Interviewer: The target is the tRNA threonylcarbamoyladenosine biosynthesis protein TsaE.

Target sequence: MKIENPEQMHEYGKALAQHHSILLLEGELGAGKTTLIKGFAEGLGIDPNLVQSPTYAYLNTYADKLLHIDMYRLKSFEELIEKGILNQISEFETIVIEWPKWIDQLDLDTYLHIKIHKLSAELREIELLN

Starting minibinder: SDPTPEEILRRMDESIDRFIRRQEERFGGTPAFERFRAKVREDQAAHRAEAEALAARGLASEVAFVKQRLLIAALIRGYALKQEAAQ

This is the structural model for those sequences.
Amino acid sequence: MKIENPEQMHEYGKALAQHHSILLLEGELGAGKTTLIKGFAEGLGIDPNLVQSPTYAYLNTYADKLLHIDMYRLKSFEELIEKGILNQISEFETIVIEWPKWIDQLDLDTYLHIKIHKLSAELREIELLN
Amino acid sequence: SDPTPEEILRRMDESIDRFIRRQEERFGGTPAFERFRAKVREDQAAHRAEAEALAARGLASEVAFVKQRLLIAALIRGYALKQEAAQ
């Protein structure tokens, strides 16, 4: 599926919130992951301006409703436990994970796994990996 | 297709049984493992009761959330077991 501009990416994320509780996102820097997540947050009734990538902090929570994790810097499954991330996963029904790792060990029943391809300055392509 | 509430319940029990077996292979025959197993089985029984009530109402997403909480609790207990065995 093609996304032609950031507004369409935002609206795509917003629409996903109507049918999905757990998103797994991949895509290079600047591909539009944060824009999609802002849309998803808005679809959940959360102010999209609260959304920031938690790359260095590993996770953010918004309105006690959305858990936002970035696994890029995590080096082992044990770090999920040691940093309290696994505990947070157990407390949230709506979760977005950037750069998902070790997902099979979480044994999730339902999720949407998305890769965002940057085709040009504004053009993106959505690939569903499940 | 999305799993039914009953399928999620079955997967929940299978996941816990599989996890306990893996821990038994590594730590079986110790008091620490027996405490671990007892606590996980206790958690499992409580979560199953909640999940069964939700499944009777056709609430698949809620059953999946109960399973998620149970499995994560078991994983955390497994980490604690590993740390105790290393001392």
């Amino acid at each position: 599926m093609k996304i032609e501009n950031p507004e369409q990416m935002h609206e795509y994320g917003k629409a996903l919130a109507q049918h999905h509780s757990i998103l797994l996102l991949e895509g290079e820097l600047g591909a539009g992951k944060t824009t999609l997540i802002k849309g998803f947050a808005e679809g959940l009734g959360i102010d999209p301006n609260l959304v920031q990538s938690p790359t260095y902090a590993y996770l953010n929570t918004y309105a006690d409703k959305l858990l936002h994790i970035d696994m890029y810097r995590l080096k082992s499954f044990e770090e999920l436990i040691e940093k309290g991330i696994l505990n947070q996963i157990s407390e949230f029904e709506t979760i977005v994970i950037e750069w998902p790792k070790w997902i099979d060990q979480l044994d999730l029943d339902t999720y949407l796994h998305i890769k965002i391809h940057k085709l040009s300055a504004e053009l993106r392509e959505i690939e569903l990996l499940n | 297709s999305d799993p039914t509430p009953e399928e999620i319940l079955r997967r929940m029990d299978e996941s816990i049984d599989r996890f306990i077996r893996r821990q038994e292979e590594r730590f079986g025959g110790t008091p620490a493992f027996e405490r671990f197993r007892a606590k996980v089985r206790e958690d499992q029984a409580a979560h199953r009761a909640e999940a069964e009530a939700l499944a009777a109402r056709g609430l698949a997403s809620e059953v999946a959330f109960v399973k998620q909480r149970l499995l994560i609790a078991a994983l955390i207990r497994g980490y604690a077991l590993k740390q105790e065995a290393a001392q």

Designer: Every structure and binding outcome here is a computed prediction, not a measurement.

Interviewer: What does F65N/L75Q/I76L, in the binder's helix 3, do in round 1?

Designer: It is predicted to bind far worse, so the starting design remains the baseline. F65 lies against target S90, E91, F92 and E93, whereas N65 holds no lasting contact. Q75 keeps target L86 but trades F77 for I81. I76 only grazes target I81 and N87, while L76 settles against I81 and E82. The binder also docks differently. Making two hydrophobic interface residues polar is a plausible cause.

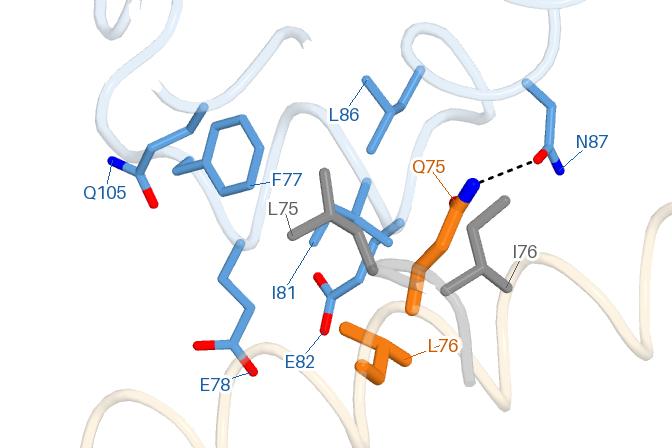
L75Q and I76L near target F77, I81, E82 and L86, with old side chains gray, new ones orange and target residues blue. Dashes in these pictures mark polar contacts in a single prediction; only those that persist from model to model count as bonds in the text.

Interviewer: Round 2 is R22E, in helix 1. How does it fare?

Designer: Predicted affinity is higher, and R22E joins the baseline. Neither side chain touches the target consistently, so the contacts don't explain the gain.

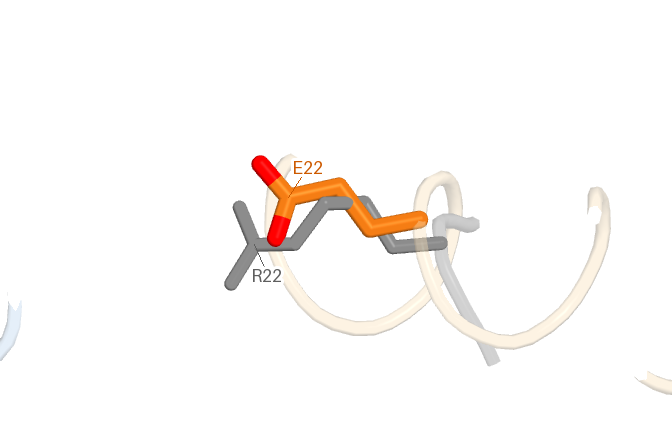
R22E, with no target residue close enough to draw.

Interviewer: And S61R, in helix 3, for round 3?

Designer: That variant is much less likely to bind, by the model, and is dropped. Serine has no regular partner, and arginine merely brushes target S21, which leaves so large a loss unexplained.

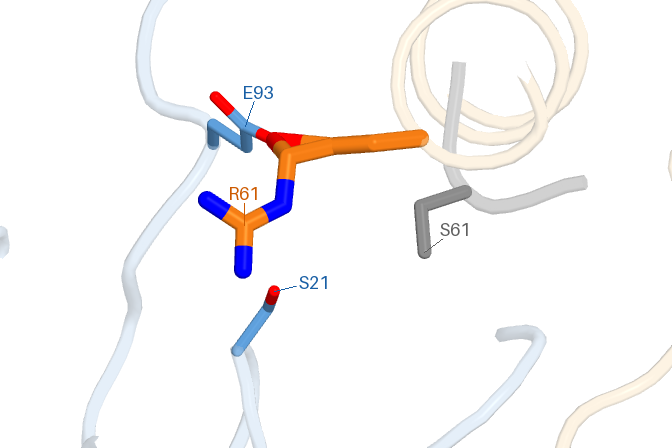
S61R beside target S21 and E93.

Interviewer: What about round 4, K67R/I72L/L75D, all in helix 3?

Designer: It is expected to reduce affinity sharply, so the baseline stays. K67 forms salt bridges with target D107 and D109 and hydrogen-bonds to the D107 backbone. I72 rests on target L86, I89 and S90, and L75 on target F77 and L86. The variant has no reliable placement, so its contacts are unknown. A charged aspartate on that hydrophobic patch is a likely problem, though it isn't tested alone.

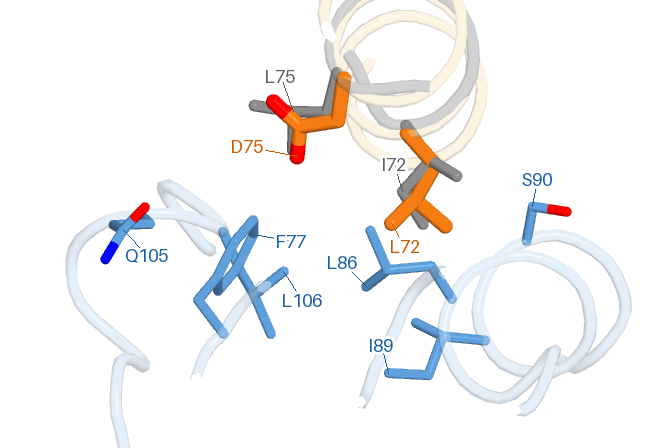
I72L and L75D laid onto the earlier design's pose, near target F77, L86, I89 and S90.

Interviewer: Round 5 brings I8K/R11K/S15G/R69I. What happens?

Designer: Predicted affinity is far lower, and none of it is kept. In helix 1, I8 leans on target D109, R11 pairs with that same acid, and S15 hydrogen-bonds to target D107. In helix 3, R69 meets target S90. How the variant docks is uncertain. Glycine lacks serine's hydroxyl and tends to loosen helices, which may contribute.

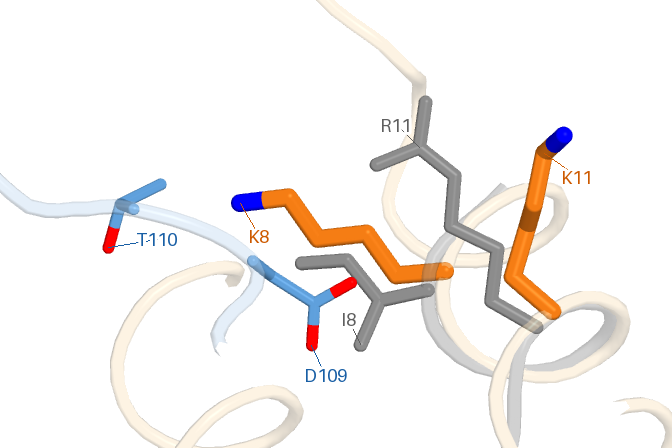
I8K and R11K overlaid on the earlier design's pose, by target D109 and T110.

Interviewer: How does E62D/A64E/L71A/I76T do in round 6?

Designer: This helix 3 set is predicted to be very harmful and is discarded. In the baseline, L71 sits against target L106 and D107, A64 skims target D109, I76 skims target I81 and N87, and E62 has no regular partner. No dependable arrangement emerges for the variant. Alanine may leave a gap at 71, and E64 may repel the nearby target aspartate.

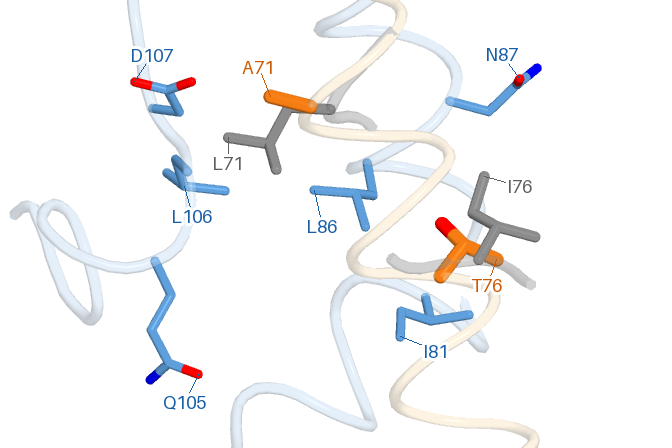
L71A and I76T with target I81, N87, L106 and D107.

Interviewer: What comes of I8N/S15P/K67R in round 7?

Designer: It is predicted to bind much worse, leaving the baseline in place. Firm contacts fade to glancing ones: N8 with target D109, P15 with target D107, and R67 with target D107 through D109. Binder A64 and I76 gain packing with target D109 and N87 respectively, while L75 loses target L86. The lost bonds to the aspartates probably matter, and proline may also distort helix 1.

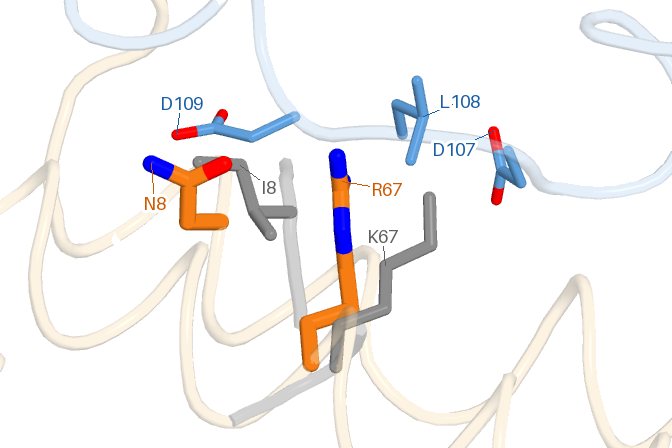
K67R and I8N near target D107, L108 and D109.

Interviewer: And round 8, P3S/R18K/K82R?

Designer: Predicted affinity is lower, so the baseline holds. P3, in a loop, rests on target T110, and R18, in helix 1, forms a salt bridge with target D107. Neither replacement keeps its contact, and binder L71 also leaves target L106. In helix 3, R82 preserves the bridge to target E78. Lysine at 18 may lack arginine's reach, though the loop change could matter too.

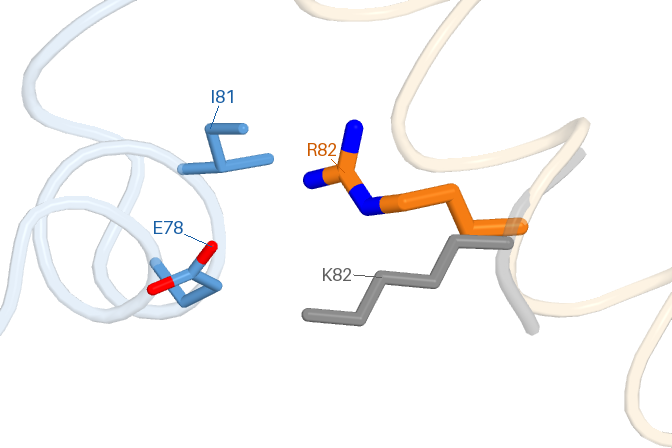
K82R beside target E78 and I81.

Interviewer: Round 9 is E62K/L75I/L81M, in helix 3. What is the result?

Designer: It is predicted to bind better and becomes the baseline. Where E62 has no partner, K62 forms a salt bridge with target E93. I75 covers target F77 and L86 as leucine does, and binder position 81 stays out of steady contact. Binder L71 loses target D107, and K82 its bridge to target E78. Turning a negative charge positive beside a target acid plausibly helps, but no change here is isolated.

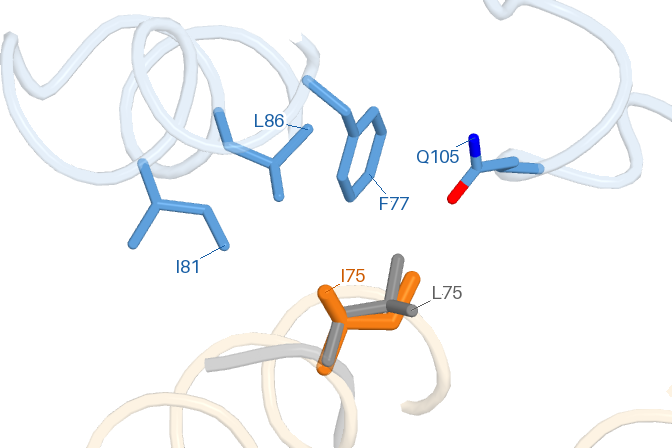
L75I among target F77, I81, L86 and Q105.

Interviewer: What does R69K do in round 10?

Designer: It is predicted to be harmless, with no real gain, so R69 stays. In this baseline, arginine hydrogen-bonds to the backbone of target S90 and pairs with target E91. Lysine does the same, suggesting that either positive side chain serves.

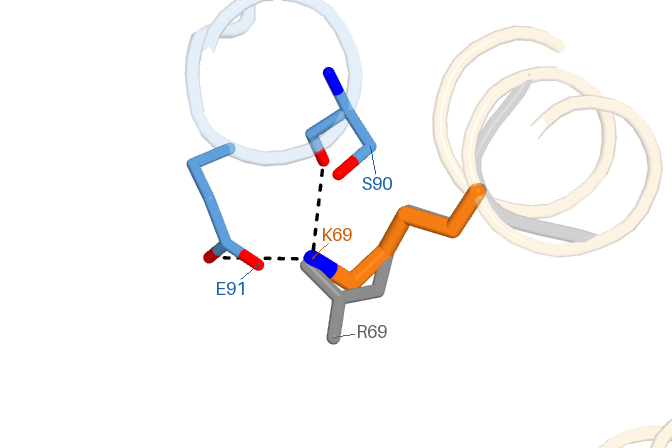
R69K next to target S90 and E91.

Interviewer: And H47K, in helix 2, for round 11?

Designer: Predicted affinity is about the same, and the baseline is unchanged. Neither residue engages the target. Binder R69 loses its hydrogen bond to target S90, apparently at little cost.

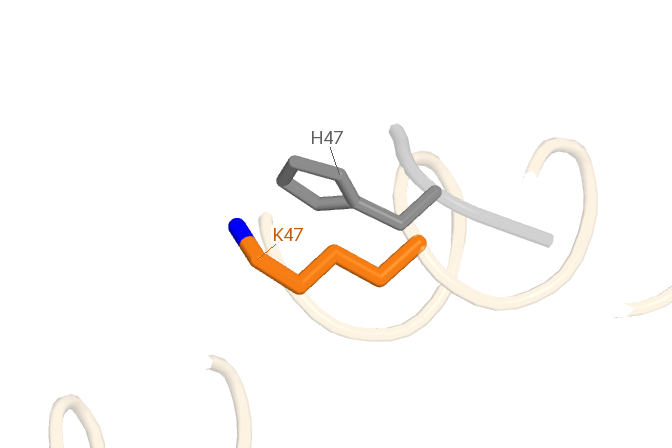
H47K, with no target residue within drawing range.

Interviewer: How about K39Q, also in helix 2, in round 12?

Designer: It is about as likely to bind, by the model, and isn't adopted. Position 39 makes no lasting contact either way. Elsewhere, binder R69 swaps its hydrogen bond to target S90 for packing, while P3 and K67 lose packing against target D109 and D107 respectively. These shifts seem tolerable.

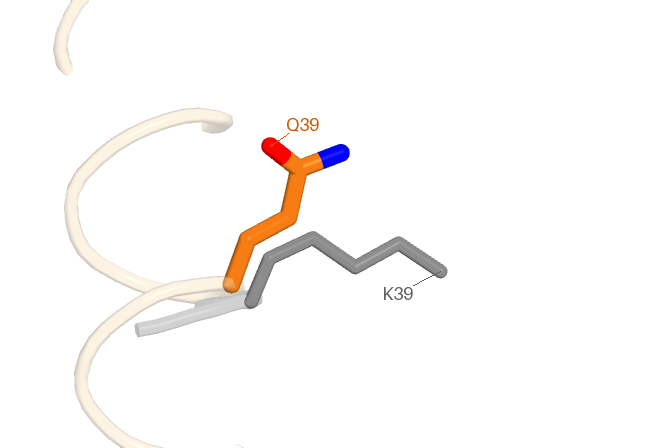
K39Q, with no target residue near enough to show.

Interviewer: Round 13 is I8A/Q68Y/I76L. How does that go?

Designer: The variant is far less likely to bind, by the model, and is set aside. Q68, in helix 3, hydrogen-bonds to the backbone of target I89 and F92, while I8 and I76 lie against target D109 and N87 respectively. The variant can't be placed with confidence. A bulky, rigid tyrosine may be unable to reproduce those backbone bonds, though the other changes could share the blame.

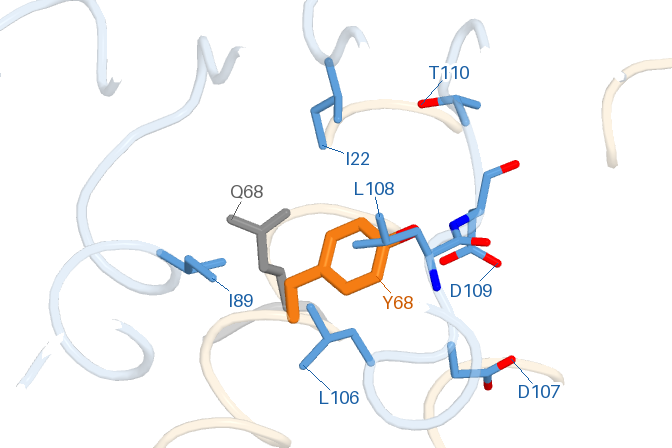
Q68Y laid onto the earlier design's pose, near target I22, I89, L106 and L108.

Interviewer: What about R18K/K62L/K67R in round 14?

Designer: It is expected to reduce affinity greatly, so the baseline stands. Each original residue pairs with target acids: R18 with D107, K62 with E93, and K67 with D107 and D109. The new contacts are unresolved. Leucine cannot form a salt bridge, and the other swaps keep the charge but may misplace it.

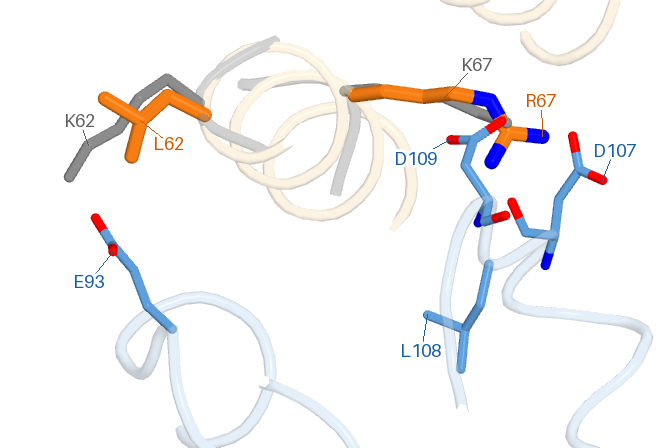
K67R and K62L overlaid on the earlier design's pose, with target E93, D107 and D109.

Interviewer: Round 15 brings P3N/R18Q/R69K/I75L. What follows?

Designer: It is predicted to bind worse and isn't carried forward. N3 only brushes target D109 and T110, where proline sits snugly, and binder Q18 loses the bridge to target D107. K69 touches target S90 without arginine's polar bonds, and L75 keeps target L86 but not F77. Packing against target D107 passes from binder K67 to L71. Since R69K alone is predicted to be harmless, suspicion falls more on the others.

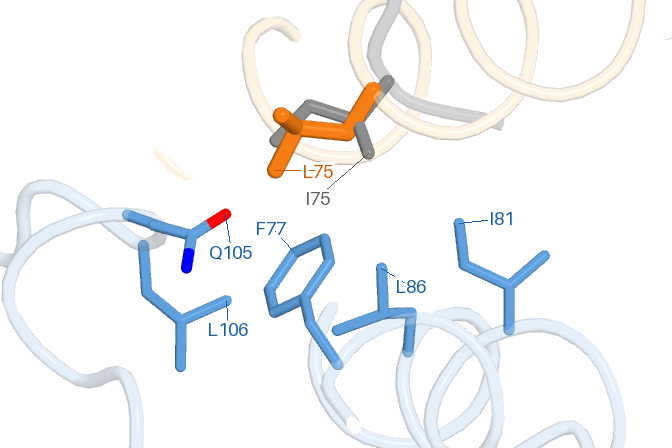
I75L near target F77, I81, L86 and L106.

Interviewer: And R18V/F65Y/R69P in round 16?

Designer: Predicted affinity is much lower, with no trustworthy docking, and the baseline remains. Valine cannot replace R18's bridge to target D107, and tyrosine adds a hydroxyl where F65 meets target E91, F92 and E93. Proline removes the side chain that bonds to target S90 and E91, and may kink helix 3 within the interface.

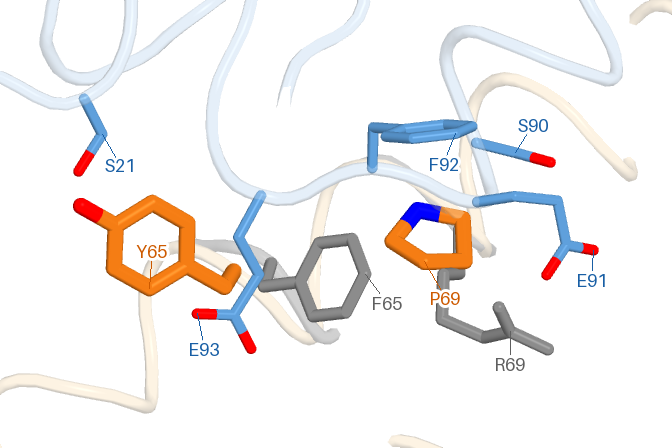
F65Y and R69P placed on the earlier design's pose, beside target S90, E91, F92 and E93.

Interviewer: How does round 17, R11Y/R18D/F65L/I72R, turn out?

Designer: It is predicted to be very harmful and is dropped. The changes remove the arginines paired with target D109 and D107, along with the ring lying on target E91 through E93. The variant's position is uncertain, but D18 could repel target D107, and R72 would bring charge against the target's hydrophobic L86 and I89.

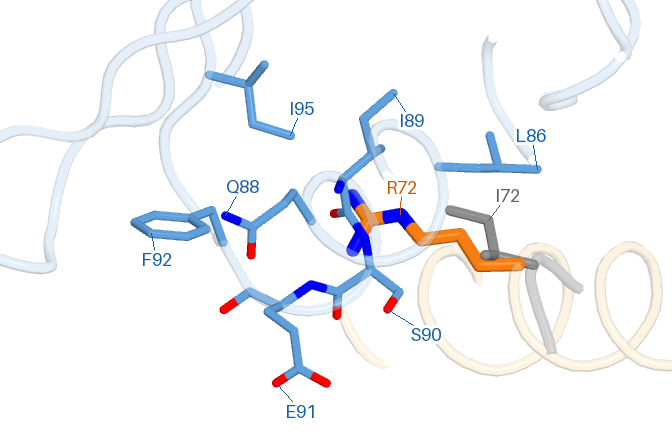
I72R laid onto the earlier design's pose, near target L86, I89, S90 and F92.

Interviewer: What does Q68K do in round 18?

Designer: It is predicted to bind far worse, so Q68 stays in the baseline. Glutamine bonds to the backbone of target I89 and F92, and the variant yields no convincing complex for comparison. Lysine can also donate hydrogen bonds, but its charge may be hard to accommodate in this particular sequence.

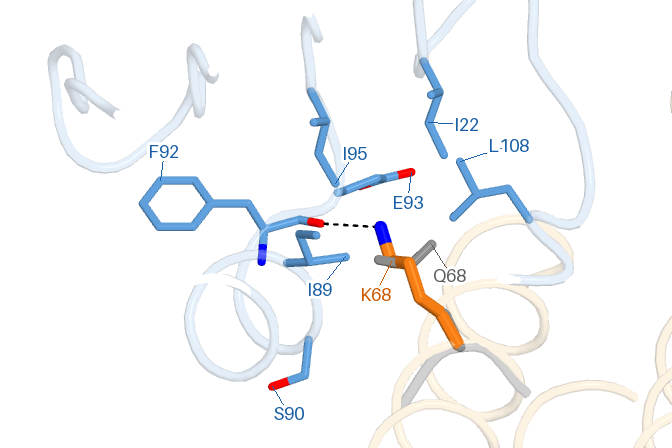
Q68K among target I22, I89, F92, I95 and L108.

Interviewer: Round 19 is S61R/Q68K/R69K/Q83K, all in helix 3. What happens?

Designer: It is expected to enhance affinity and becomes the baseline. Unlike serine, R61 engages the target, hydrogen-bonding to the H19 backbone and resting on H20. K68 keeps the backbone bonds to target I89 and F92 and adds packing with L108. K69 gives up arginine's polar bonds and leans on target S90, while position 83 has no steady contact either way. Binder K67 loses packing with target D107, and I75 with target L86.

S61R and Q68K are each predicted to be very harmful alone, although S61R's solo round uses an earlier baseline. Their effects therefore seem to depend on the surrounding sequence. The contacts don't reveal why, and no single change can take the credit.

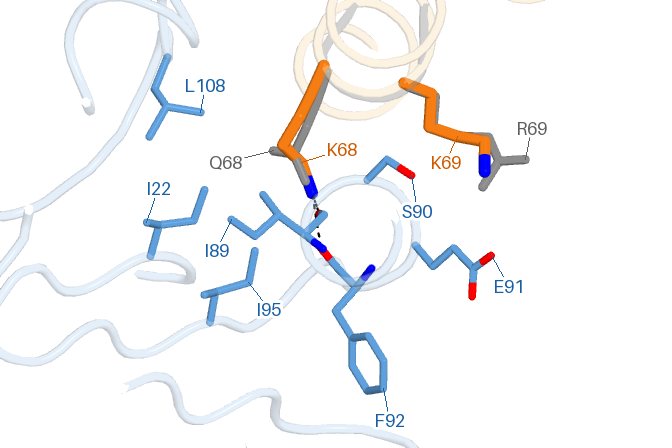
Q68K and R69K with target I89, S90, E91, F92 and L108.

Interviewer: Which design is best overall?

Designer: The one from round 19, which carries R22E/S61R/E62K/Q68K/R69K/L75I/L81M/Q83K. It is predicted to bind far better than the start, with a confidently modelled interface.

Final sequence: SDPTPEEILRRMDESIDRFIREQEERFGGTPAFERFRAKVREDQAAHRAEAEALAARGLARKVAFVKKKLLIAAIIRGYAMKKEAAQ

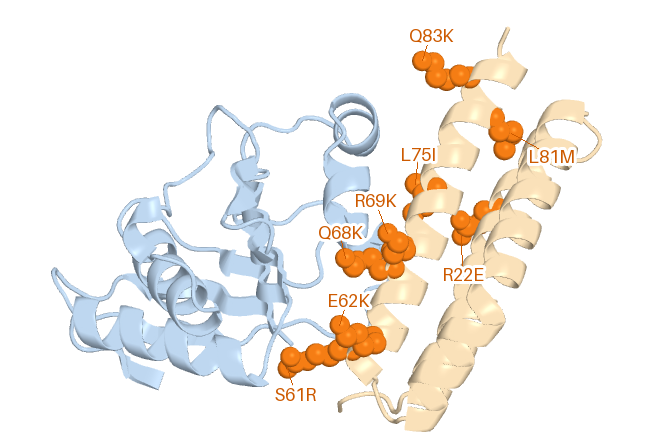
The whole final complex, with the target pale blue, the binder pale orange and side chains that differ from the start as orange spheres.

Interviewer: What does this target want from a binder?

Designer: The predictions favor positive charges and hydrogen-bond donors facing its acids: binder R11, S15, R18 and K67 around target D107 and D109, and K62 opposite target E93. Shape may matter as well as charge, since every variant containing K67R or replacing R18 has lower predicted affinity, though always alongside other changes.

They also favor hydrophobic side chains along helix 3: F65 on target E91 through E93, L71 on target L106, I72 on target L86 and I89, and I75 on target F77. Binder Y79 extends that face to target E78 and I81 and hydrogen-bonds to E82, while binder P3 and I8 cover target D109.

Position 68 appears to need a donor for the backbone of target I89 and F92. Glutamine serves, and lysine is favored only in the combination with R61, K69 and K83. Position 69 accepts arginine or lysine.

Judging mostly from grouped changes, the predictions disfavor polar or charged residues at 65, 72 and 75, acids near the target's aspartates, and proline or glycine in the contacting helices. They also caution against assuming that a change behaves the same alone and in combination.